Student: An exposed loop phenylalanine marks this site on a GIY-YIG domain-containing protein from Pseudomonadota. The target reads: MSFFQHVVYKITFPNGKIYVGMDIGNPGHSIRYFGSWDRDLVSRDFTREQLADFTLRKQILFESNDKAEIARMESHFIRELRSNEPAIGYNQTHRGQPIPEPKDQ

The starting minibinder reads: QDEEEEALDKVIEKYYPKIKKLKKGDVIVIRYYLPSPDGKKKLLEIEITIEDDGNGTPKIVITIRRLLQ

A model of the two together, with the target as the first chain:
Amino acid sequence: MSFFQHVVYKITFPNGKIYVGMDIGNPGHSIRYFGSWDRDLVSRDFTREQLADFTLRKQILFESNDKAEIARMESHFIRELRSNEPAIGYNQTHRGQPIPEPKDQ
Amino acid sequence: QDEEEEALDKVIEKYYPKIKKLKKGDVIVIRYYLPSPDGKKKLLEIEITIEDDGNGTPKIVITIRRLLQ
Repeated sequence: MSFFQHVVYKITFPNGKIYVGMDIGNPGHSIRYFGSWDRDLVSRDFTREQLADFTLRKQILFESNDKAEIARMESHFIRELRSNEPAIGYNQTHRGQPIPEPKDQ
Repeated sequence: QDEEEEALDKVIEKYYPKIKKLKKGDVIVIRYYLPSPDGKKKLLEIEITIEDDGNGTPKIVITIRRLLQ
């Protein structure tokens, strides 16, 4: 059984920039904590020496069995933490749009 | 990169029961050495802790250090 169900997480990089992501998975899949950020975008901000000793911090922000709730919460944290703004984070700029709740249909 | 993700998956899976029992103040530290194509070693150091989120709610924090050589 997975320790985590579905999660929203925040990565903090050595320069203080962040990335917000989600992991929608069955038991084995949700264990992976590395994110899907653009590796080239991140690498541009660091020297070779910094990349040779590189520490990142991953925090679980939210857990749920409801995939739609996870998607809504990921968008919420991207917007609240502003991780889609290049000066603050590495999320793509179009991320963070509110996702309507299903019951409003 | 893929090797690092697989190593983290293995660590989380192996330490899963202990991670579920973590309390504030506990720490799990795992050091995992990976070979590299250039003959040098890569250290993957994984630290798992419980921290407050500012409201007193315990949250899992994973710190991953990659050291080439």

How do they meet?

Tutor: That residue, target Phe34, lies against the binder's first helix and third strand, which pairs with a target strand. All structures and outcomes here are computed, and none is measured.

Student: The first step changes binder glutamine 1 to arginine, glutamate 13 to glutamine and arginine 65 to asparagine. Only Arg65 has a steady contact, a salt bridge to target Asp53. Would binding strengthen?

Tutor: No, it is predicted to weaken sharply, leaving no reliable pose. Losing that charge pair may contribute.

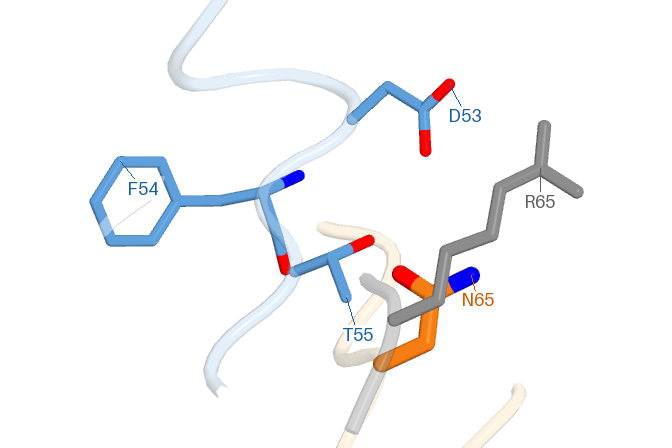
Arginine 65 to asparagine near target Asp53, with old side chains gray, new ones orange and target residues blue. Dashes in these pictures mark polar contacts in a single prediction; the discussion ignores those that don't recur across predictions.

Student: Take threonine 57 to arginine and isoleucine 60 to proline. Thr57 has no steady contact; binder Ile60 makes a backbone hydrogen bond with target Ile60. Would recognition suffer?

Tutor: No, predicted recognition improves, and both substitutions enter the baseline. Proline cannot donate that bond but rests against target Phe4, while Arg57 stays free. Nonpolar contact may outweigh the loss.

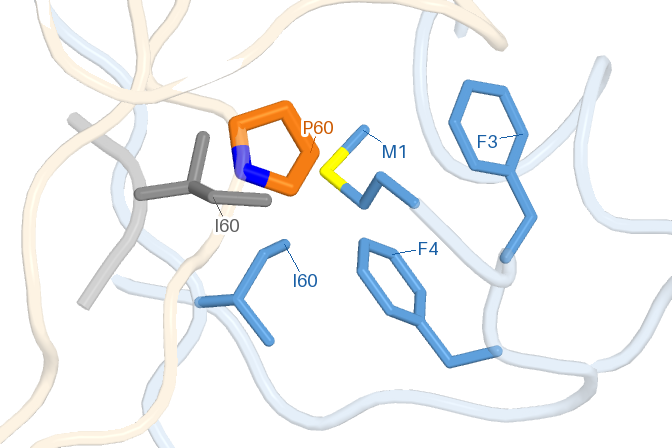
Isoleucine 60 to proline near target Phe3, Phe4 and Ile60.

Student: True or false: proline 60 to tyrosine with arginine 65 to valine binds less well. The old residues meet target Phe4 and Asp53, respectively.

Tutor: True, far less well in the model. Tyr60 touches target Phe3 and Phe4 and restores the backbone bond, but Val65 trades the salt bridge for contact with target Thr55, possibly a costly exchange.

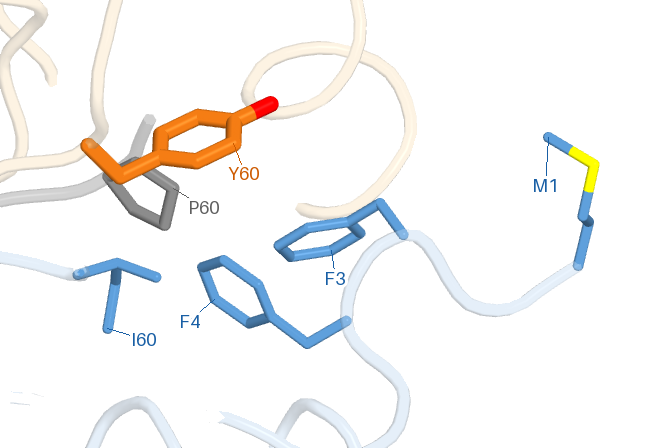
Proline 60 to tyrosine near target Phe3 and Phe4.

Student: What would you expect from glycine 25 to serine, arginine 31 to proline and arginine 65 to lysine? Only Arg65 engages the target, at Asp53.

Tutor: Expect much weaker binding, although Lys65 keeps the bridge. Ser25 and Pro31 stay off the interface, but proline may distort the binder's first strand.

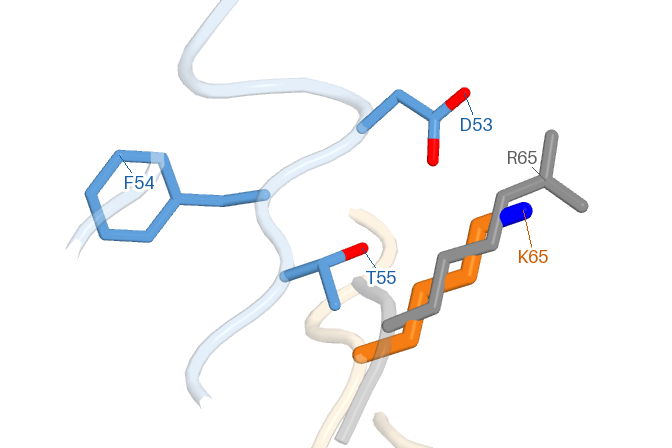
Arginine 65 to lysine near target Asp53.

Student: Do proline 58 to lysine, arginine 65 to lysine and leucine 68 to phenylalanine make a stronger partner? The originals graze target Met1, bridge to Asp53 and hold Ala52, respectively.

Tutor: No, a far weaker predicted partner, with no dependable placement. The aromatic ring might crowd the strand's end, but nothing isolates it.

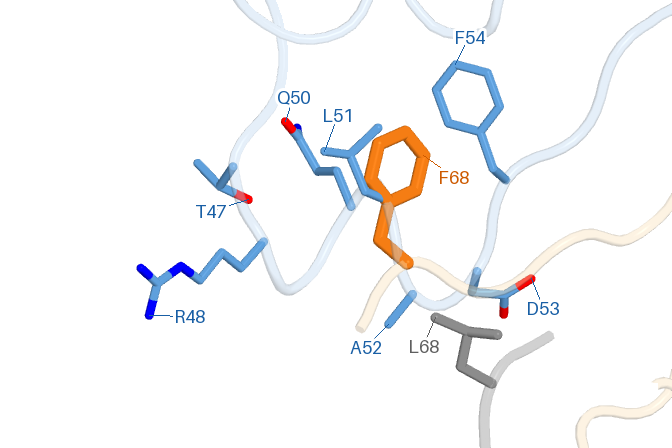
Leucine 68 to phenylalanine, overlaid on the earlier pose near target Ala52.

Student: Consider isoleucine 12 to valine, leucine 22 to valine and arginine 66 to lysine. Ile12 touches target Ile31 and Arg32, Leu22 nothing steadily, and Arg66 bonds to the backbone of target Leu51 and Phe54. Does this match, exceed or trail the baseline?

Tutor: It trails far behind in the prediction, with no trustworthy pose. Shorter side chains may loosen the fold or interface.

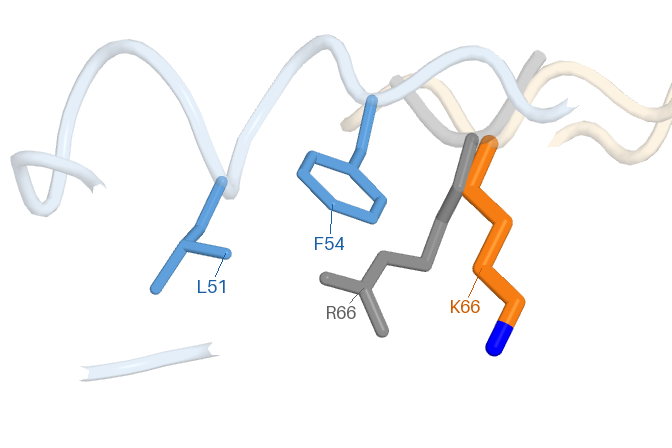
Arginine 66 to lysine near target Leu51 and Phe54.

Student: Would isoleucine 64 to valine, leucine 67 to threonine and leucine 68 to isoleucine strengthen binding? They currently meet target Phe34 and Leu56, Asp53, and Ala52, respectively.

Tutor: Yes, predicted binding strengthens, and all three are kept. Val64 now touches target Tyr33, Thr67 skims Ala52 and Asp53, and the backbone bonds survive. These beta-branched residues favor strands, which may steady the pairing.

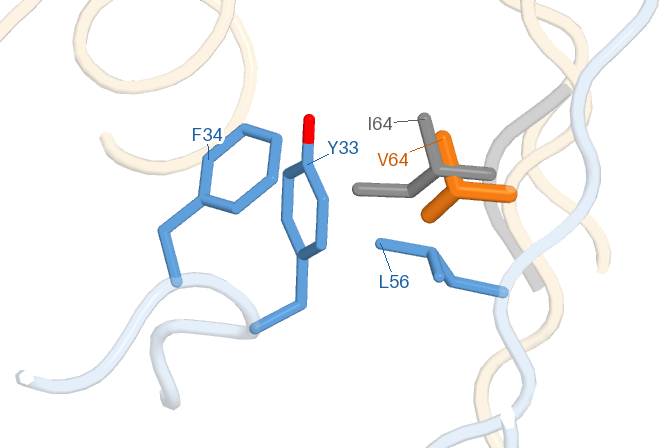
Isoleucine 64 to valine near target Tyr33, Phe34 and Leu56.

Student: Suppose I claim that isoleucine 12 to leucine, glycine 54 to valine and asparagine 55 to glutamine impair recognition. Ile12 touches target Ile31; the two loop residues have no steady partners.

Tutor: Not true; modelled recognition improves, giving a new baseline. Leu12 leans on target Arg32. Val54 bonds to the backbone of target Leu61 and nestles among Leu61, Phe62 and Phe77, while Gln55 reaches Phe62 and the Glu63 backbone. Covering that nonpolar patch probably helps.

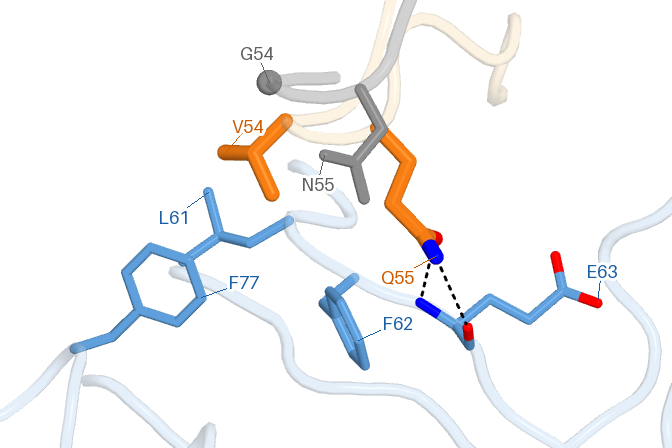
Glycine 54 to valine and asparagine 55 to glutamine near target Leu61, Phe62 and Phe77, with the old binder overlaid on the new pose.

Student: True or false: lysine 59 to tryptophan, proline 60 to valine and isoleucine 68 to leucine reduce binding. Lys59 meets target Ile60 and Glu63, Pro60 touches Phe3, Ile31 and Ile60, and Ile68 holds Ala52.

Tutor: True, as predicted. Trp59 touches target Ile60 and Leu61 but forfeits the Glu63 salt bridge, Val60 makes only a backbone bond, and Leu68 retains its contacts. Val54 also loses its backbone bond, so the loop may have shifted.

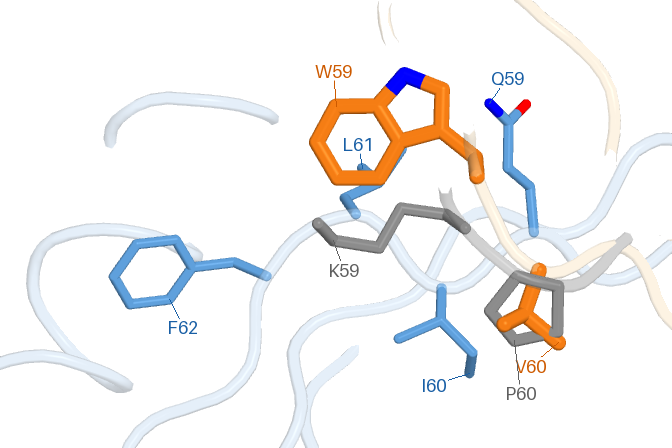
Lysine 59 to tryptophan and proline 60 to valine near target Ile60 and Leu61, with the old binder overlaid on the new pose.

Student: What about lysine 20 to valine with proline 60 to tyrosine? Lys20 lies along target Phe3 and Phe4; Pro60 sits in its nonpolar cluster.

Tutor: Expect weaker binding. Val20 loses touch, and Tyr60 meets target Phe4 and the Ile60 backbone. Val54 again loses its bond, suggesting that pairing at position 60 competes with the loop's grip.

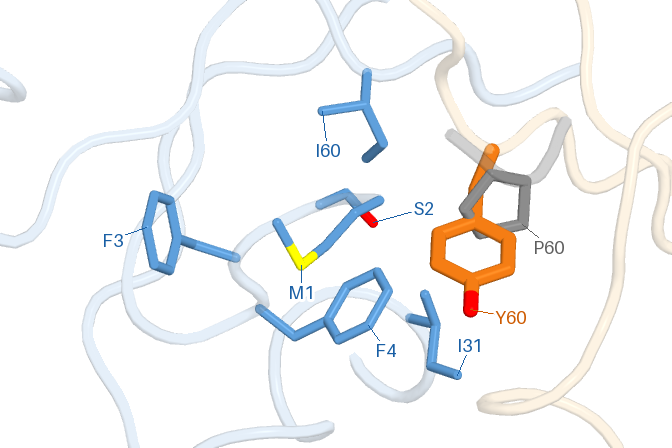
Proline 60 to tyrosine near target Phe3, Phe4 and Ile60.

Student: Do glutamate 45 to lysine and threonine 63 to valine give a stronger partner? Glu45 is off the interface; Thr63 brushes target Thr55, Leu56 and Arg57.

Tutor: No, an equivalent one by prediction, so the baseline stands. Lys45 stays free and Val63 settles against target Arg57, apparently adding little.

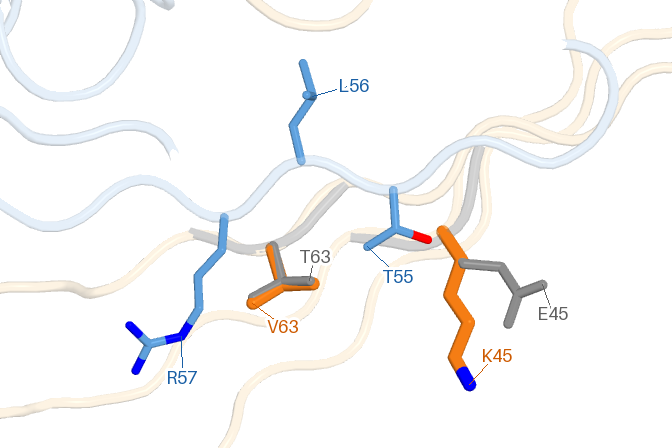
Threonine 63 to valine and glutamate 45 to lysine, with target Thr55, Leu56 and Arg57.

Student: Where do lysine 20 to tyrosine and aspartate 53 to tryptophan stand? Lys20 covers target Phe3 and Phe4; binder Asp53 touches target Leu61.

Tutor: They fall short in the model. Tyr20 meets target Met1 and Phe3, but Trp53 finds no steady partner and Val54 leaves target Leu61. The bulk may displace the loop.

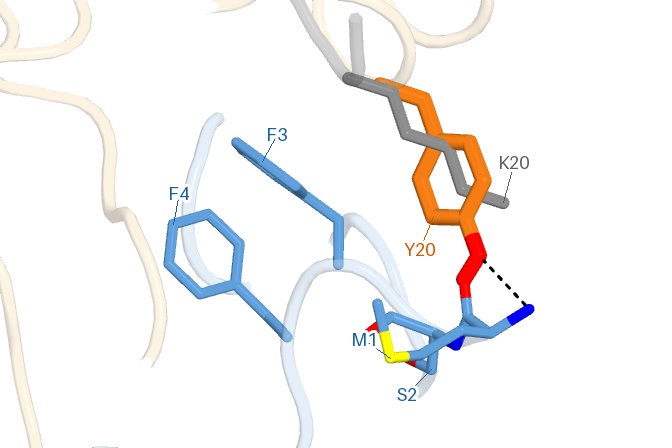
Lysine 20 to tyrosine near target Met1, Phe3 and Phe4.

Student: Would glutamate 5 to aspartate and glutamate 13 to serine strengthen binding? They form salt bridges with target Arg39 and Arg32, respectively.

Tutor: No, predicted binding stays about level. Asp5 keeps its bridge and Ser13 hydrogen-bonds to target Arg32, so smaller polar groups seem sufficient.

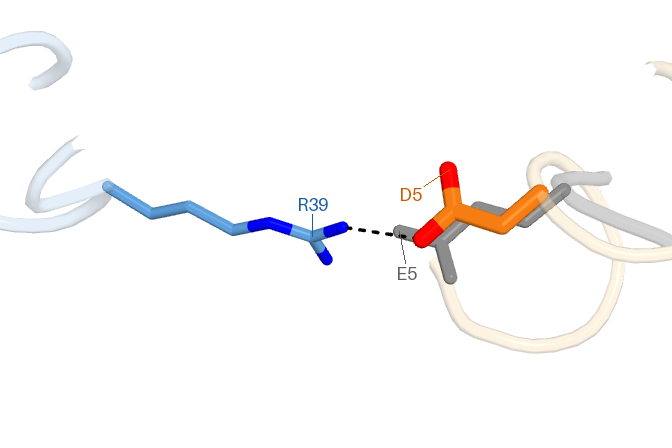
Glutamate 5 to aspartate near target Arg39.

Student: Is it true that leucine 8 to alanine, aspartate 53 to valine and isoleucine 62 to arginine impair recognition? Leu8 touches target Phe34, binder Asp53 meets target Leu61, and Ile62 contacts target Ile31, Phe34 and the Lys58 backbone.

Tutor: True, severely in the prediction, with no credible pose. Stripping nonpolar cover from Phe34 while adding a charge is a plausible cause.

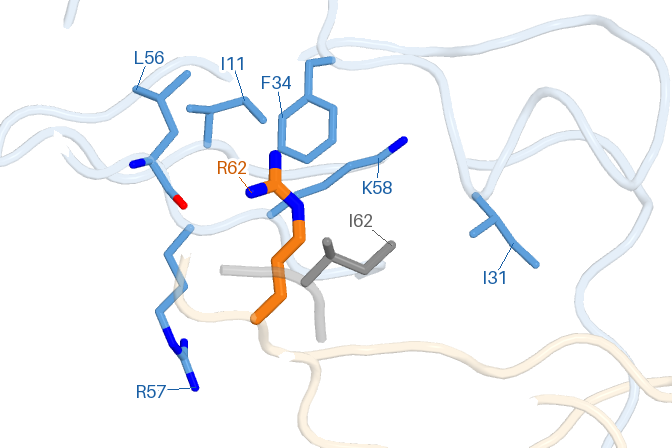
Isoleucine 62 to arginine, overlaid on the earlier pose near target Ile31 and Phe34.

Student: True or false: glutamate 51 to valine, proline 60 to serine and valine 64 to isoleucine lower affinity. The originals meet target Arg57, the Phe3 cluster, and Phe34 and Leu56, respectively.

Tutor: True; predicted affinity drops steeply and the placement becomes uncertain. Ile64 is tolerated earlier, so suspicion falls on the lost proline or salt bridge.

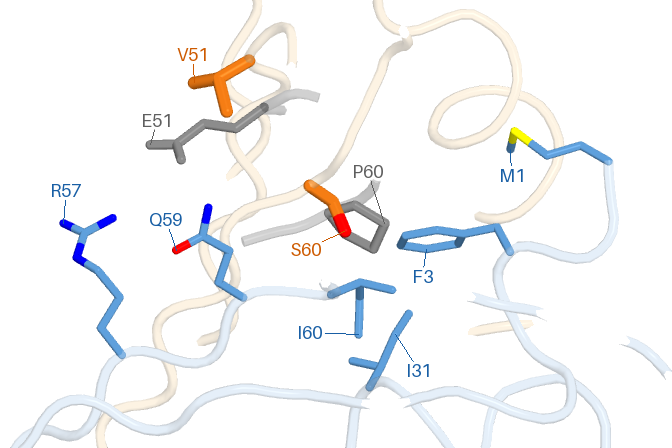
Proline 60 to serine and glutamate 51 to valine near target Phe3, Ile31 and Arg57.

Student: What would you expect from aspartate 9 to glutamate and glutamate 51 to arginine? They bridge to target Arg32 and Arg57, respectively.

Tutor: Expect roughly unchanged binding. Glu9 still touches target Arg32 and Arg51 grazes target Gln59. Both bridges vanish, so they appear dispensable.

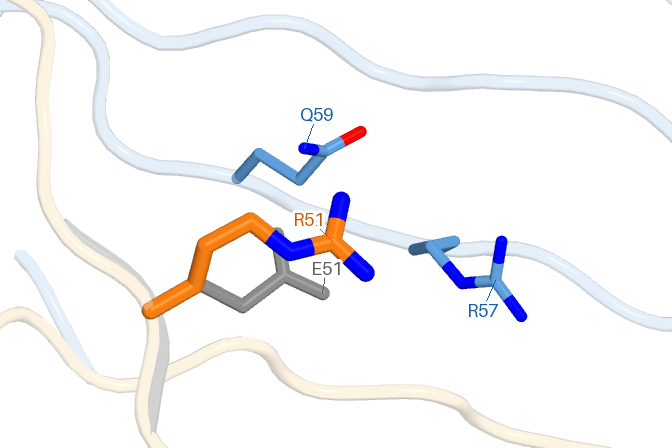
Glutamate 51 to arginine near target Arg57 and Gln59.

Student: Do proline 60 to asparagine and arginine 66 to glycine make a stronger partner? Pro60 touches its cluster; Arg66 pairs with the backbone of target Phe54.

Tutor: No, a much weaker one, as modelled. Asn60 retains only target Phe3. Gly66 keeps the backbone bond, but its flexibility may loosen the strand.

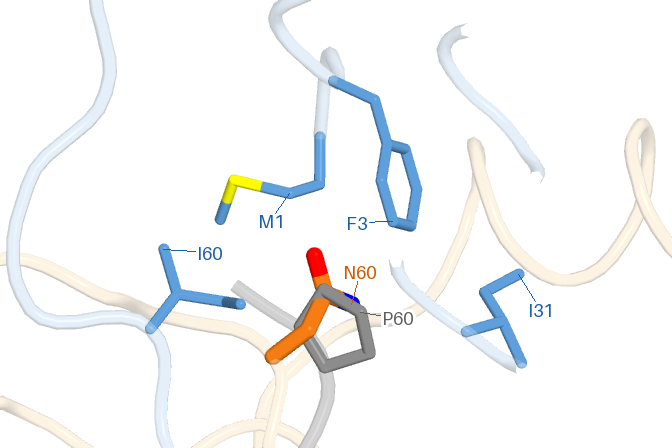
Proline 60 to asparagine near target Phe3, Ile31 and Ile60.

Student: How do glutamine 55 to lysine, valine 64 to phenylalanine and arginine 66 to tyrosine compare? The originals meet target Phe62 and Glu63, Phe34 and Leu56, and Phe54, respectively.

Tutor: They fall far short in the prediction. Phe64 adds side-chain contact with target Leu56 and Tyr66 keeps its backbone bond, but Lys55 detaches and Val54 leaves target Phe62. The loosened loop may be responsible.

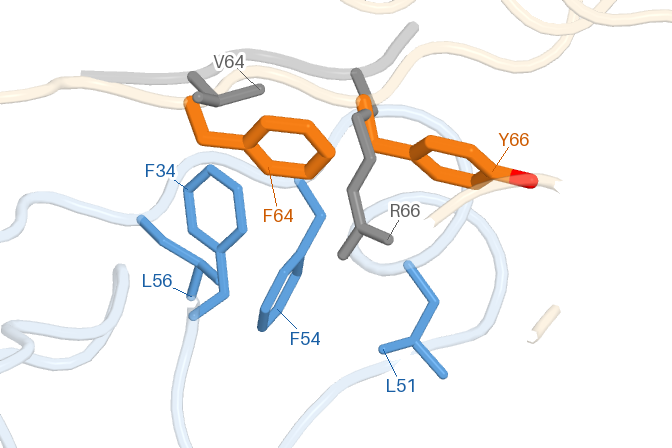
Valine 64 to phenylalanine and arginine 66 to tyrosine near target Phe34, Phe54 and Leu56.

Student: Which design is best overall?

Tutor: The one carrying Leu12, Val54, Gln55, Arg57, Pro60, Val64, Thr67 and Ile68, confidently modelled and predicted to bind far better than the start: QDEEEEALDKVLEKYYPKIKKLKKGDVIVIRYYLPSPDGKKKLLEIEITIEDDVQGRPKPVITVRRTIQ

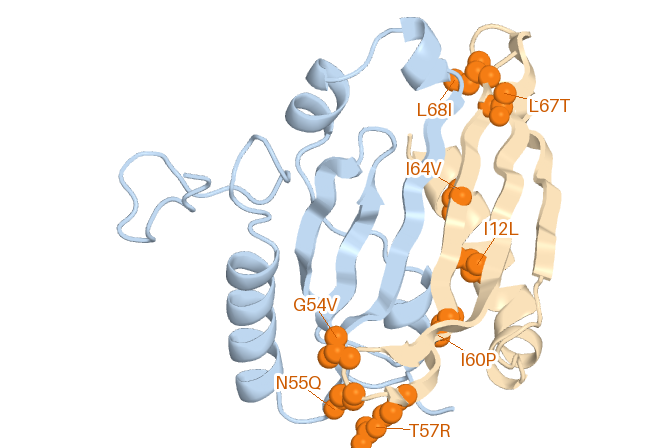
The final complex, with target pale blue, binder pale orange and changed side chains as orange spheres.

Student: What does this target want?

Tutor: The predictions favor a binder strand paired through positions 62, 64, 66 and 68, with beta-branched residues at most of them. They favor nonpolar Leu8, Ile62 and Val64 around target Phe34, compact Pro60 beside target Phe3 and Ile31, and Val54 and Gln55 over target Phe62. The helix's acidic residues and Glu51 look adjustable.

Avoid charge beside target Phe34, bulk at binder position 53, and replacing Pro60, Arg65 or Arg66. Every variant replacing those three fares worse, though each carries other substitutions, so individual blame remains an inference.